# Shaping a nanobody against a HEPN domain protein

The target, a HEPN domain-containing protein from Pyrobaculum sp.: MSCREILWKIKTLCRISCTAAQLTALLNAATAACDCPDLRQYRDYYTEAEPRQDIYTHPDAAHGLMAEVERCIQAPS

The starting nanobody: QVQLVESGGGLVQAGGSLRLSCAASGFTSSRYVMGWYRQAPGKEREFVAAILVSDGRTYYADSVKGRFTISRDNAKNTVYLQMNSLKPEDTAVYYCAVFDLSSDNVDDWRDYWGQGTQVTVSS

In silico complex, binder last:
């Protein structure tokens, strides 16, 4: 997946439903494919979370991630 | 074979209502998201509304919240978008989408898109 495709999936699909395991997989791919270093803190956070936990069980982190994804989508590549 | 068939688009005056339908077939997974996206000419495709099939949670773009309602027929893999208080800025091709999220491996995720239905809101 390209950087843009990965970020788009986080922005749209994980707004509705993602487990921590699914989001960790997307964030691993994003940190490899995108020049968006601020995503690493969210990857580290969700790597330690319960893998089947819905990410909106702790909504502050999920909202912070979505803001960072939006910033990365709009940054020049 | 997965198939998505949209219907219900058309021309309507501002303030009017339309109901879009999307019939989905060929799915074997129970963990997926069904939803609606739209694309106006010269713009990027944008999220409108979605429903998580497993528990019925719904989600809306801020621009449509309070005006649009997504719902699902549990006996059929059919999702509906009730669009009320339509505005000219709602004019777009509306796409039904299904996202199969059953795998933790994101390379196994599959996205299915309908062919789109035109919604035109005249002033």
């Amino acid at each position: 997946m390209s950087c843009r495709e990965i970020l788009w999936k986080i922005k749209t699909l994980c707004r509705i439903s993602c487990t921590a395991a699914q989001l960790t997989a997307l964030l691993n791919a994003a940190t490899a494919a995108c020049d968006c270093p601020d995503l690493r803190q969210y990857r580290d956070y969700y790597t330690e979370a319960e893998p089947r936990q819905d990410i909106y069980t702790h909504p502050d982190a999920a909202h912070g991630l979505m803001a960072e994804v939006e910033r990365c989508i709009q940054a020049p590549s | 074979q997965v198939q998505l068939v949209e219907s219900g688009g058309g021309l309507v005056q501002a303030g009017g209502s339309l109901r879009l339908s999307c019939a989905a077939s060929g799915f074997t997974s129970s963990r997926y998201v069904m939803g609606w996206y739209r694309q106006a000419p010269g713009k990027e495709r944008e999220f409108v509304a979605a429903i998580l099939v497993s528990d019925g949670r719904t989600y809306y773009a801020d621009s449509v919240k309070g005006r649009f309602t997504i719902s699902r027929d549990n006996a059929k893999n059919t999702v509906y978008l009730q669009m009320n208080s339509l505005k000219p800025e709602d004019t777009a091709v509306y796409y039904c989408a299904v996202f199969d999220l059953s795998s933790d491996n994101v390379d196994d995720w599959r996205d299915y898109w309908g062919q789109g239905t035109q919604v035109t809101v005249s002033s």

The site is mostly helical. It takes in target Trp8 to Ile16, a loop from Ser17 to Thr19 and a helical stretch from Ala21 to Leu26, along with Met1, Asp54 and Tyr56. Numbering is sequential along each chain and follows no antibody scheme.

All structures and outcomes here are model predictions, not experimental findings. Each candidate makes changes to the reference, the best nanobody so far, and those changes carry forward only if it becomes the new reference.

## The CDR1 and CDR3 side

Q: Binder Arg31 in CDR1 grazes target Thr19 and Gln22, and binder Ser103 in CDR3 just reaches the same glutamine. How does p.Arg31Lys/p.Ser103Gly look for binding?

A: Poor; predicted binding deteriorates. The candidate cannot be placed reliably on the target. Such faint contacts do not explain the loss, though glycine may loosen CDR3.

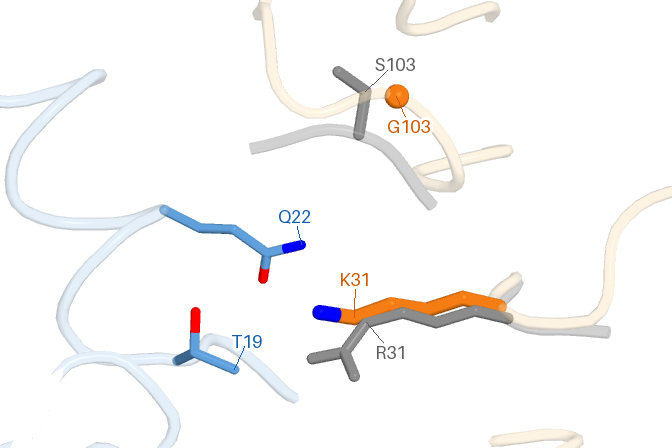
The p.Arg31Lys/p.Ser103Gly candidate is laid onto the reference pose, with old side chains gray, new ones orange, and target Thr19 and Gln22 blue. Throughout, dashed lines are the polar contacts of just the one model drawn; the discussion ignores those that don't recur across predictions.

Q: In CDR3, Asp104 brushes target Thr19 and Gln22, while Asp111 forms a salt bridge with target Lys9 near the like-charged Glu5. Is weaker binding predicted for p.Asp104Asn/p.Asp111Phe?

A: Yes, weaker binding is predicted, and no dependable pose emerges. A bulky phenyl ring may sit badly among charged neighbours, but the two changes cannot be separated.

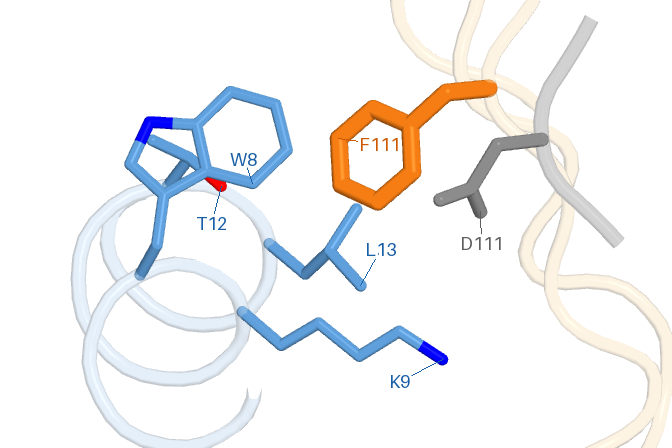
The p.Asp111Phe change appears with target Trp8, Lys9, Thr12 and Leu13.

Q: Binder Leu101 hydrogen-bonds through its backbone to target Gln22, and binder Trp109 lies against target Leu13, Gln22 and Leu26. Is the target expected to be bound less tightly after p.Leu101Gly/p.Trp109Arg?

A: Yes, less tightly, according to the prediction, which leaves the pose unsettled. Arginine probably makes a poor cover for two leucines, and glycine may unsteady the backbone.

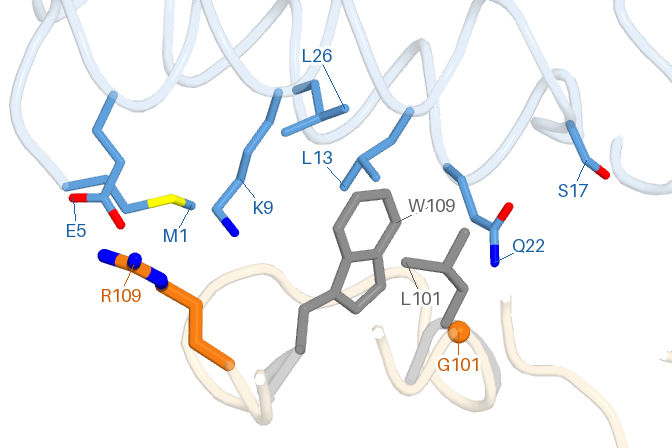
The p.Leu101Gly/p.Trp109Arg candidate is laid onto the reference pose near target Leu13, Gln22 and Leu26.

## CDR2 and the target's helix and loop

Q: In CDR2, Ala50 rests on target Ile16, while Asp55 has no lasting partner. Does p.Ala50Val/p.Asp55Leu strengthen modelled binding?

A: Yes, predicted binding strengthens greatly, and this candidate becomes the reference. Binder Val50 still meets target Ile16, and binder Leu55 makes no steady contact. Binder Arg57 now leans on that isoleucine, binder Tyr59 trades it for target Thr12, and binder Asp104 reaches target Ala21. Valine plausibly fills the hydrophobic space better, although removing the aspartate's charge may also matter.

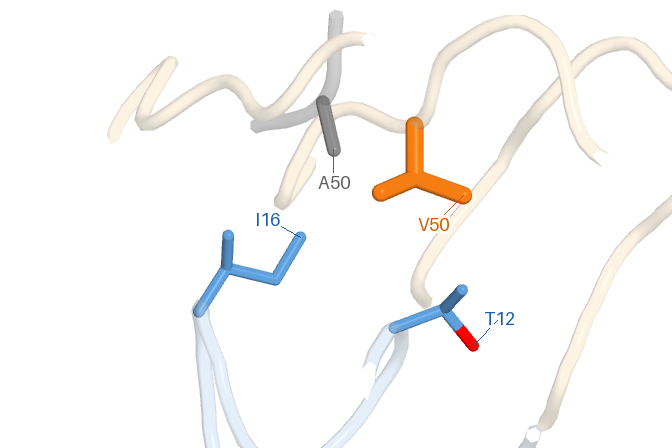
The p.Ala50Val change is shown beside target Thr12 and Ile16.

Q: Binder Tyr59 lies across target Lys11, Thr12 and Arg15. Binder Asp104 hydrogen-bonds to target Thr19, touches Ala21 and forms a salt bridge with target Arg52. How does p.Tyr59Asp/p.Asp104Asn look?

A: Very poor; computed binding deteriorates sharply, with no trustworthy pose. Aspartate probably cannot replace the ring's broad surface, and asparagine lacks the charge for a salt bridge. Either could contribute.

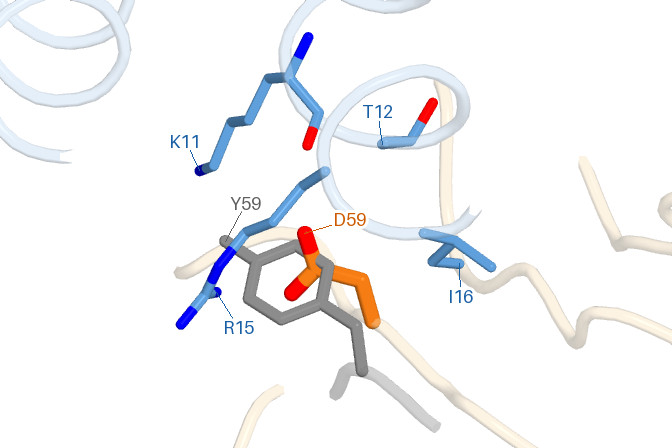
The p.Tyr59Asp change is drawn with target Lys11, Thr12, Arg15 and Ile16.

Q: Binder Ser103 makes a backbone hydrogen bond to target Gln22. Would p.Ser103Tyr be expected to bind less well than the reference?

A: No, comparable binding is expected, and serine stays. Tyrosine keeps the same bond, which suggests that the main chain does the work here.

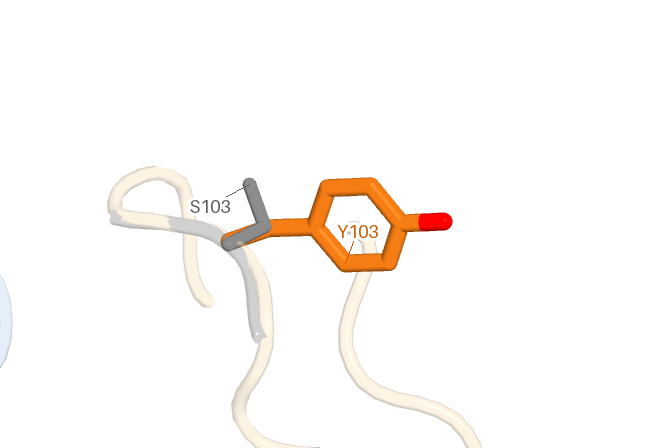
The p.Ser103Tyr change has no target residue near enough to be drawn.

Q: Binder Arg57 presses on target Ile16, hydrogen-bonds to its backbone and pairs with target Asp54. Binder Tyr59 covers target Lys11, Thr12 and Arg15. Is the target predicted to be held less tightly after p.Arg57Val/p.Tyr59Trp?

A: Yes, far less tightly in the prediction, and the placement becomes uncertain. Valine offers neither arginine's reach nor its charge, and tryptophan may be too large. Their shares of the loss are unknown.

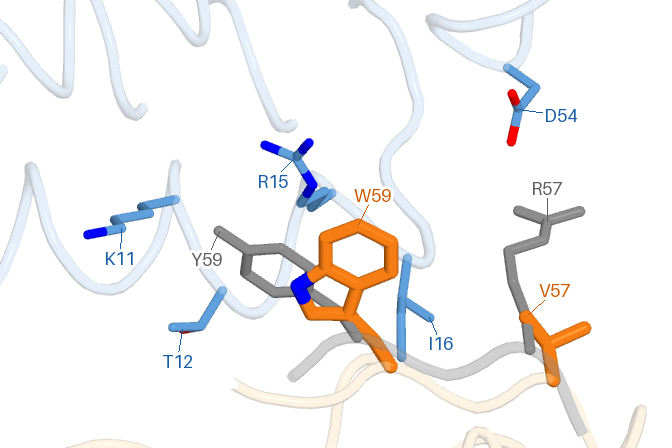
The p.Arg57Val/p.Tyr59Trp changes appear with target Lys11, Thr12, Arg15, Ile16 and Asp54.

Q: Does p.Tyr59Met alone, replacing the ring over target Lys11, Thr12 and Arg15, strengthen predicted binding?

A: No, modelled binding gets much weaker, and no convincing pose remains. This single change isolates the tyrosine. A flexible hydrophobic chain seems no substitute for its flat ring and hydroxyl.

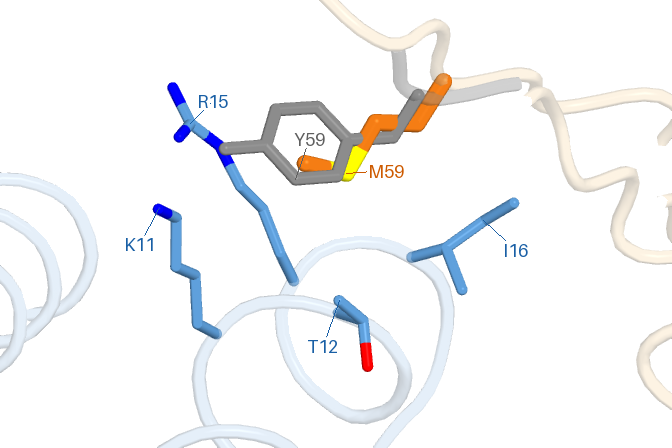
The p.Tyr59Met change is shown against target Lys11, Thr12, Arg15 and Ile16.

Q: Binder Leu52 touches target Ser17. Binder Leu101 touches target Leu13 and bonds through its backbone to Gln22. How does p.Leu52Ala/p.Leu101Ile look for binding?

A: Very promising: predicted binding improves greatly, making this the reference. Binder Ala52 settles on target Ile16, while binder Ile101 meets target Ser17 and keeps its backbone bond. Binder Leu55 also reaches that serine, and binder Arg31 hydrogen-bonds to its backbone. Binder Asp104 and Val106 ease off target Ala21 and Gln22, respectively. The smaller alanine may let the target's loop nestle closer, but neither change is tested alone.

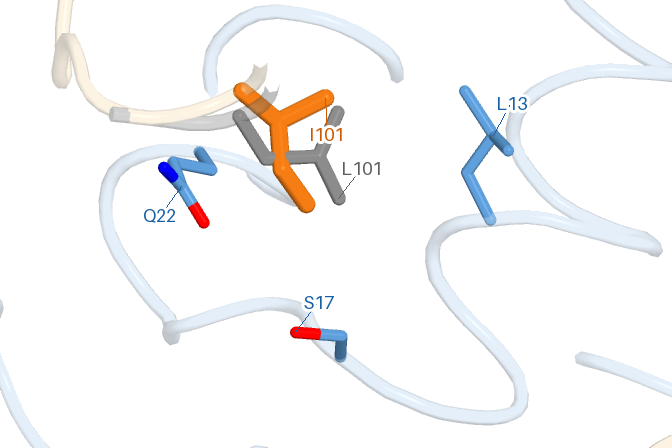
The p.Leu101Ile change is drawn with target Leu13, Ser17 and Gln22.

## Around the rim

Q: Binder Asp111 still pairs with target Lys9, close to target Glu5. Is weaker binding predicted for p.Asp111Ser?

A: No; better binding is predicted, and serine joins the reference. It has no steady target contact, while binder Tyr59 gains a hydrogen bond to target Arg15. Relief from repulsion may outweigh the lost salt bridge. The earlier phenylalanine also removes the charge, so its bulk or its companion change may account for the difference.

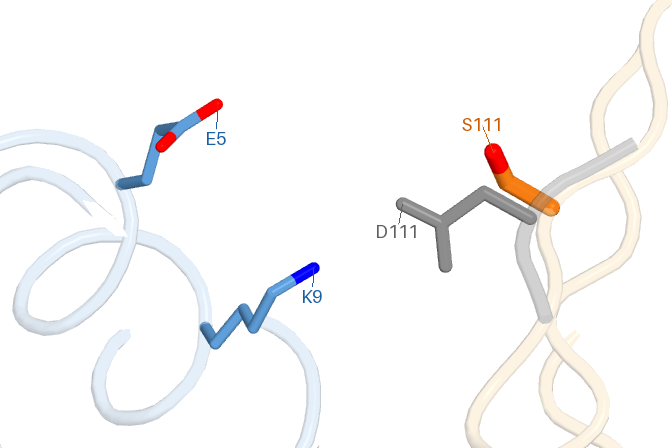
The p.Asp111Ser change appears with target Glu5 and Lys9.

Q: Binder Val106 sits on target Ala25 and Leu26. Is the target expected to be bound less tightly after p.Val106Pro?

A: No, about equally tightly by prediction, so valine stays. Proline keeps both contacts, and binder Trp109 adds one with target Lys9. Either compact nonpolar residue seems to serve.

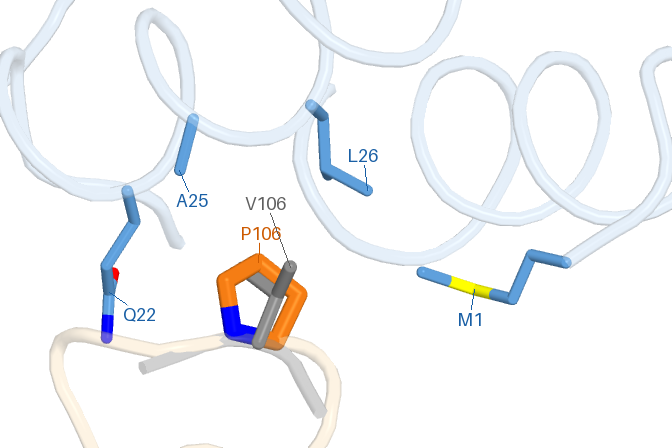
The p.Val106Pro change is shown with target Met1, Gln22, Ala25 and Leu26.

Q: Binder Thr58 skims target Ile16, and binder Asp104 now only brushes target Thr19, Ala21, Gln22 and Ala25. Does p.Thr58Val/p.Asp104Gln strengthen predicted binding?

A: No, computed binding stays about the same, and the reference stands. Valine remains marginal, while glutamine hydrogen-bonds to target Thr19 and lies against Gln22. An exposed hydrogen bond may gain little because it replaces one with water.

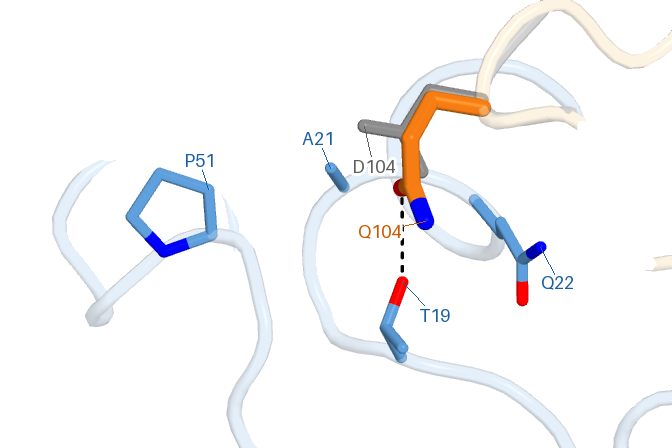
The p.Asp104Gln change is drawn near target Thr19, Ala21, Gln22 and Pro51.

Q: Binder Arg57 lies against target Ile16 and Tyr56 and forms a salt bridge with Asp54. Binder Val106 covers target Ala25 and Leu26. How does p.Arg57Lys/p.Val106Tyr look?

A: Poor; binding is predicted to deteriorate. Lysine keeps the packing but loses the salt bridge, while tyrosine adds target Met1 and Ala29 to valine's contacts. The shorter reach of lysine or the bulk of tyrosine could be responsible. Touching more residues evidently guarantees nothing.

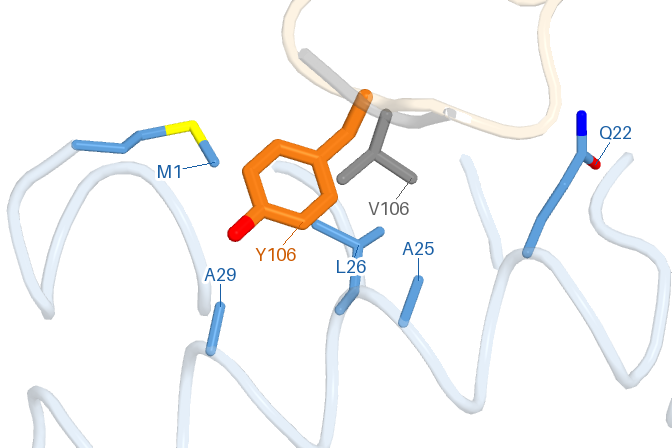
The p.Val106Tyr change appears among target Met1, Ala25, Leu26 and Ala29.

Q: Binder Arg31 hydrogen-bonds to target Ser17, and the backbone of binder Ser103 to target Gln22. Would p.Arg31Lys/p.Ser103Pro be expected to bind less well?

A: No, comparable binding is expected, and neither change is kept. Lysine bonds to target Gln22 instead, and proline preserves the backbone bond. This hints that glycine's flexibility explains the earlier loss with the same lysine, though the reference has since changed.

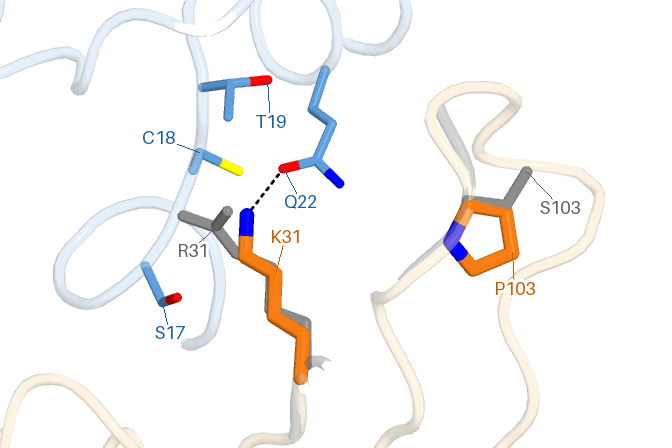
The p.Arg31Lys/p.Ser103Pro changes are shown with target Ser17, Cys18, Thr19 and Gln22.

## Around target Leu13 and Ile16

Q: Binder Val33 in CDR1 touches target Leu13 and Ile16. Does p.Val33Met strengthen computed binding?

A: No, predicted binding gets much weaker. Methionine keeps both contacts and reaches target Ser17, but binder Leu55 and Ile101 lose that serine. Binder Tyr59 loses its bond to target Arg15, although binder Arg57 gains one to the backbone of target Ile16. The longer chain probably crowds a space that is already filled.

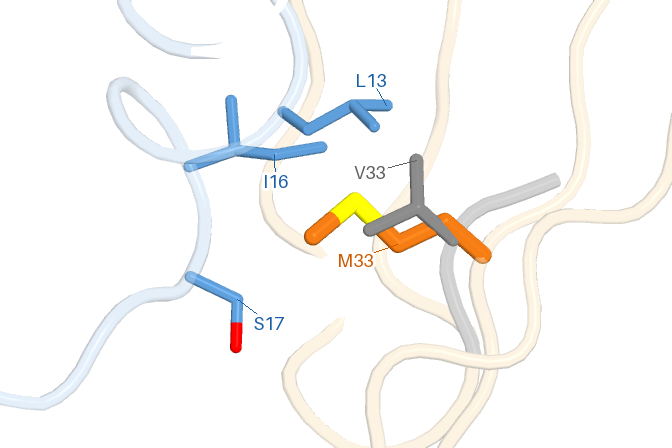
The p.Val33Met change is drawn with target Leu13, Ile16 and Ser17.

Q: Binder Trp109 spans target Leu13, Cys18, Gln22 and Leu26, while binder Asp104 makes glancing contacts around target Ala21. How does p.Asp104Gly/p.Trp109Phe look?

A: Very poor; modelled binding falls steeply. Phenylalanine retains only target Gln22, and glycine has no stable partner. Binder Val106 picks up that glutamine, but framework Phe47 leaves target Trp8 and binder Tyr59 loses its hydrogen bond. Uncovering the leucines is a likely cause, with a looser loop possibly adding to it.

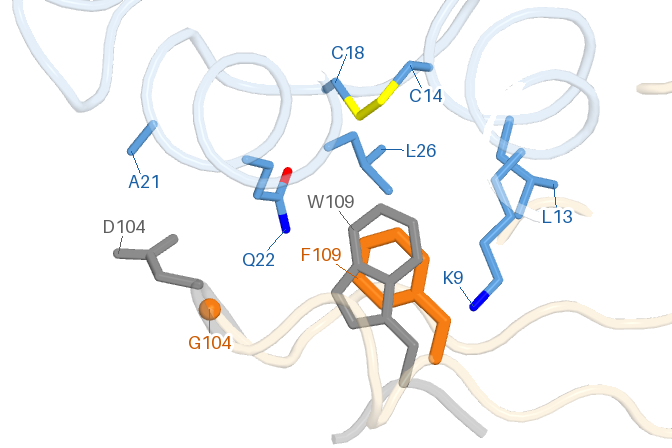
The p.Asp104Gly/p.Trp109Phe changes appear with target Leu13, Cys18, Ala21, Gln22 and Leu26.

Q: Binder Ala52 rests on target Ile16, and binder Asp107 scarcely reaches target Met1. Is weaker binding predicted for p.Ala52Pro/p.Asp107Ser?

A: Yes, much weaker binding is predicted. Proline still meets the isoleucine, serine has no lasting contact, and binder Arg31 gains a hydrogen bond to target Gln22. The contacts do not explain the loss; proline may strain the CDR2 backbone.

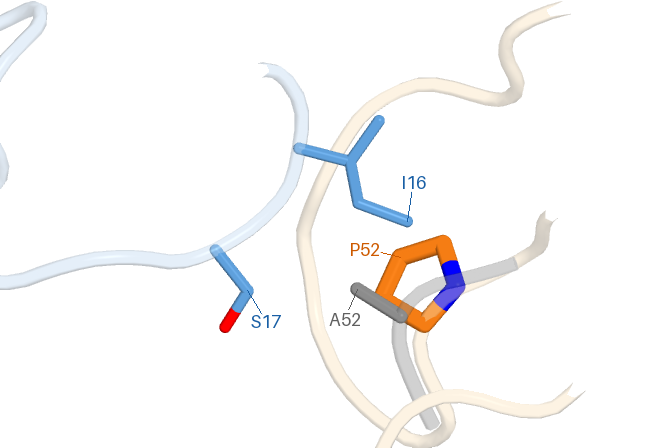
The p.Ala52Pro change is shown beside target Ile16 and Ser17.

Q: Binder Tyr59 covers target Lys11, Thr12 and Arg15, hydrogen-bonding to the arginine, and binder Phe99 touches target Leu13. Is the target expected to be bound less tightly after p.Tyr59Gln/p.Phe99Tyr?

A: Yes, a far looser hold is predicted. Glutamine keeps only the packing against target Arg15, while the new tyrosine still meets target Leu13. Binder Phe47 loses target Trp8, and binder Arg57 gains a bond to the backbone of target Ile16. Losing binder Tyr59 is the likelier cause, given the methionine result, but a hydroxyl beside leucine could also cost something.

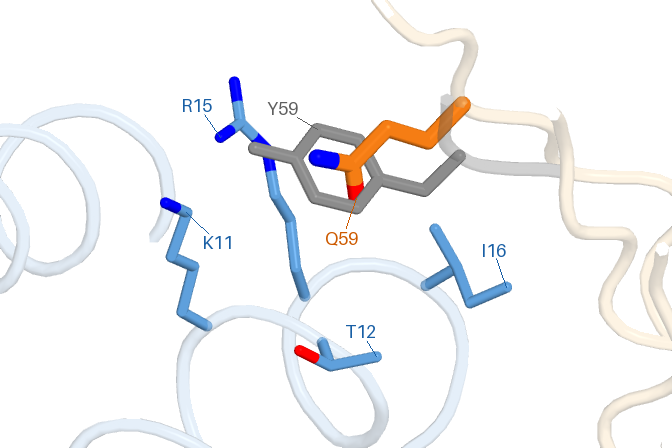
The p.Tyr59Gln change is drawn with target Lys11, Thr12, Arg15 and Ile16.

## The whole interface

The best design carries p.Ala50Val/p.Leu52Ala/p.Asp55Leu/p.Leu101Ile/p.Asp111Ser. It is predicted to bind far better than the starting nanobody, with a confidently modelled interface.

Its sequence: QVQLVESGGGLVQAGGSLRLSCAASGFTSSRYVMGWYRQAPGKEREFVAVIAVSLGRTYYADSVKGRFTISRDNAKNTVYLQMNSLKPEDTAVYYCAVFDISSDNVDDWRSYWGQGTQVTVSS

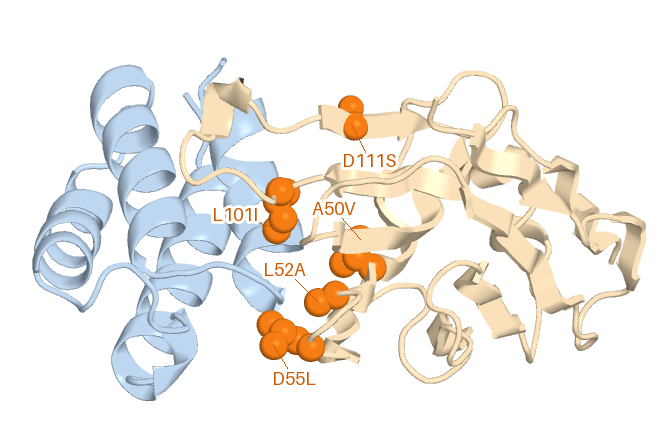
The final complex has the target in pale blue and the binder in pale orange, with side chains that differ from the start as orange spheres.

What does this target want from a binder? The predictions favor closely fitted nonpolar side chains around target Ile16 and Ser17, supplied by binder Val33, Val50, Ala52, Leu55 and Ile101. The last four arrive in pairs, so their individual worth is unknown.

They also favor aromatic cover, with binder Tyr59 across target Lys11, Thr12 and Arg15, binder Phe47 on target Trp8 and Thr12, binder Phe99 on target Leu13, and binder Trp109 spanning target Leu13 and Leu26. Binder Arg57 supplies a long, positive partner for target Asp54, and the backbone at binder positions 101 and 103 holds target Gln22. At the binder's rim, a compact nonpolar residue suits position 106, and neutral serine fares better than aspartate at 111.

The predictions argue most directly against replacing binder Tyr59 or lengthening Val33. On the less certain evidence of paired changes, they also discourage giving up binder Trp109 or Arg57, placing proline at 52, and putting glycine into CDR3.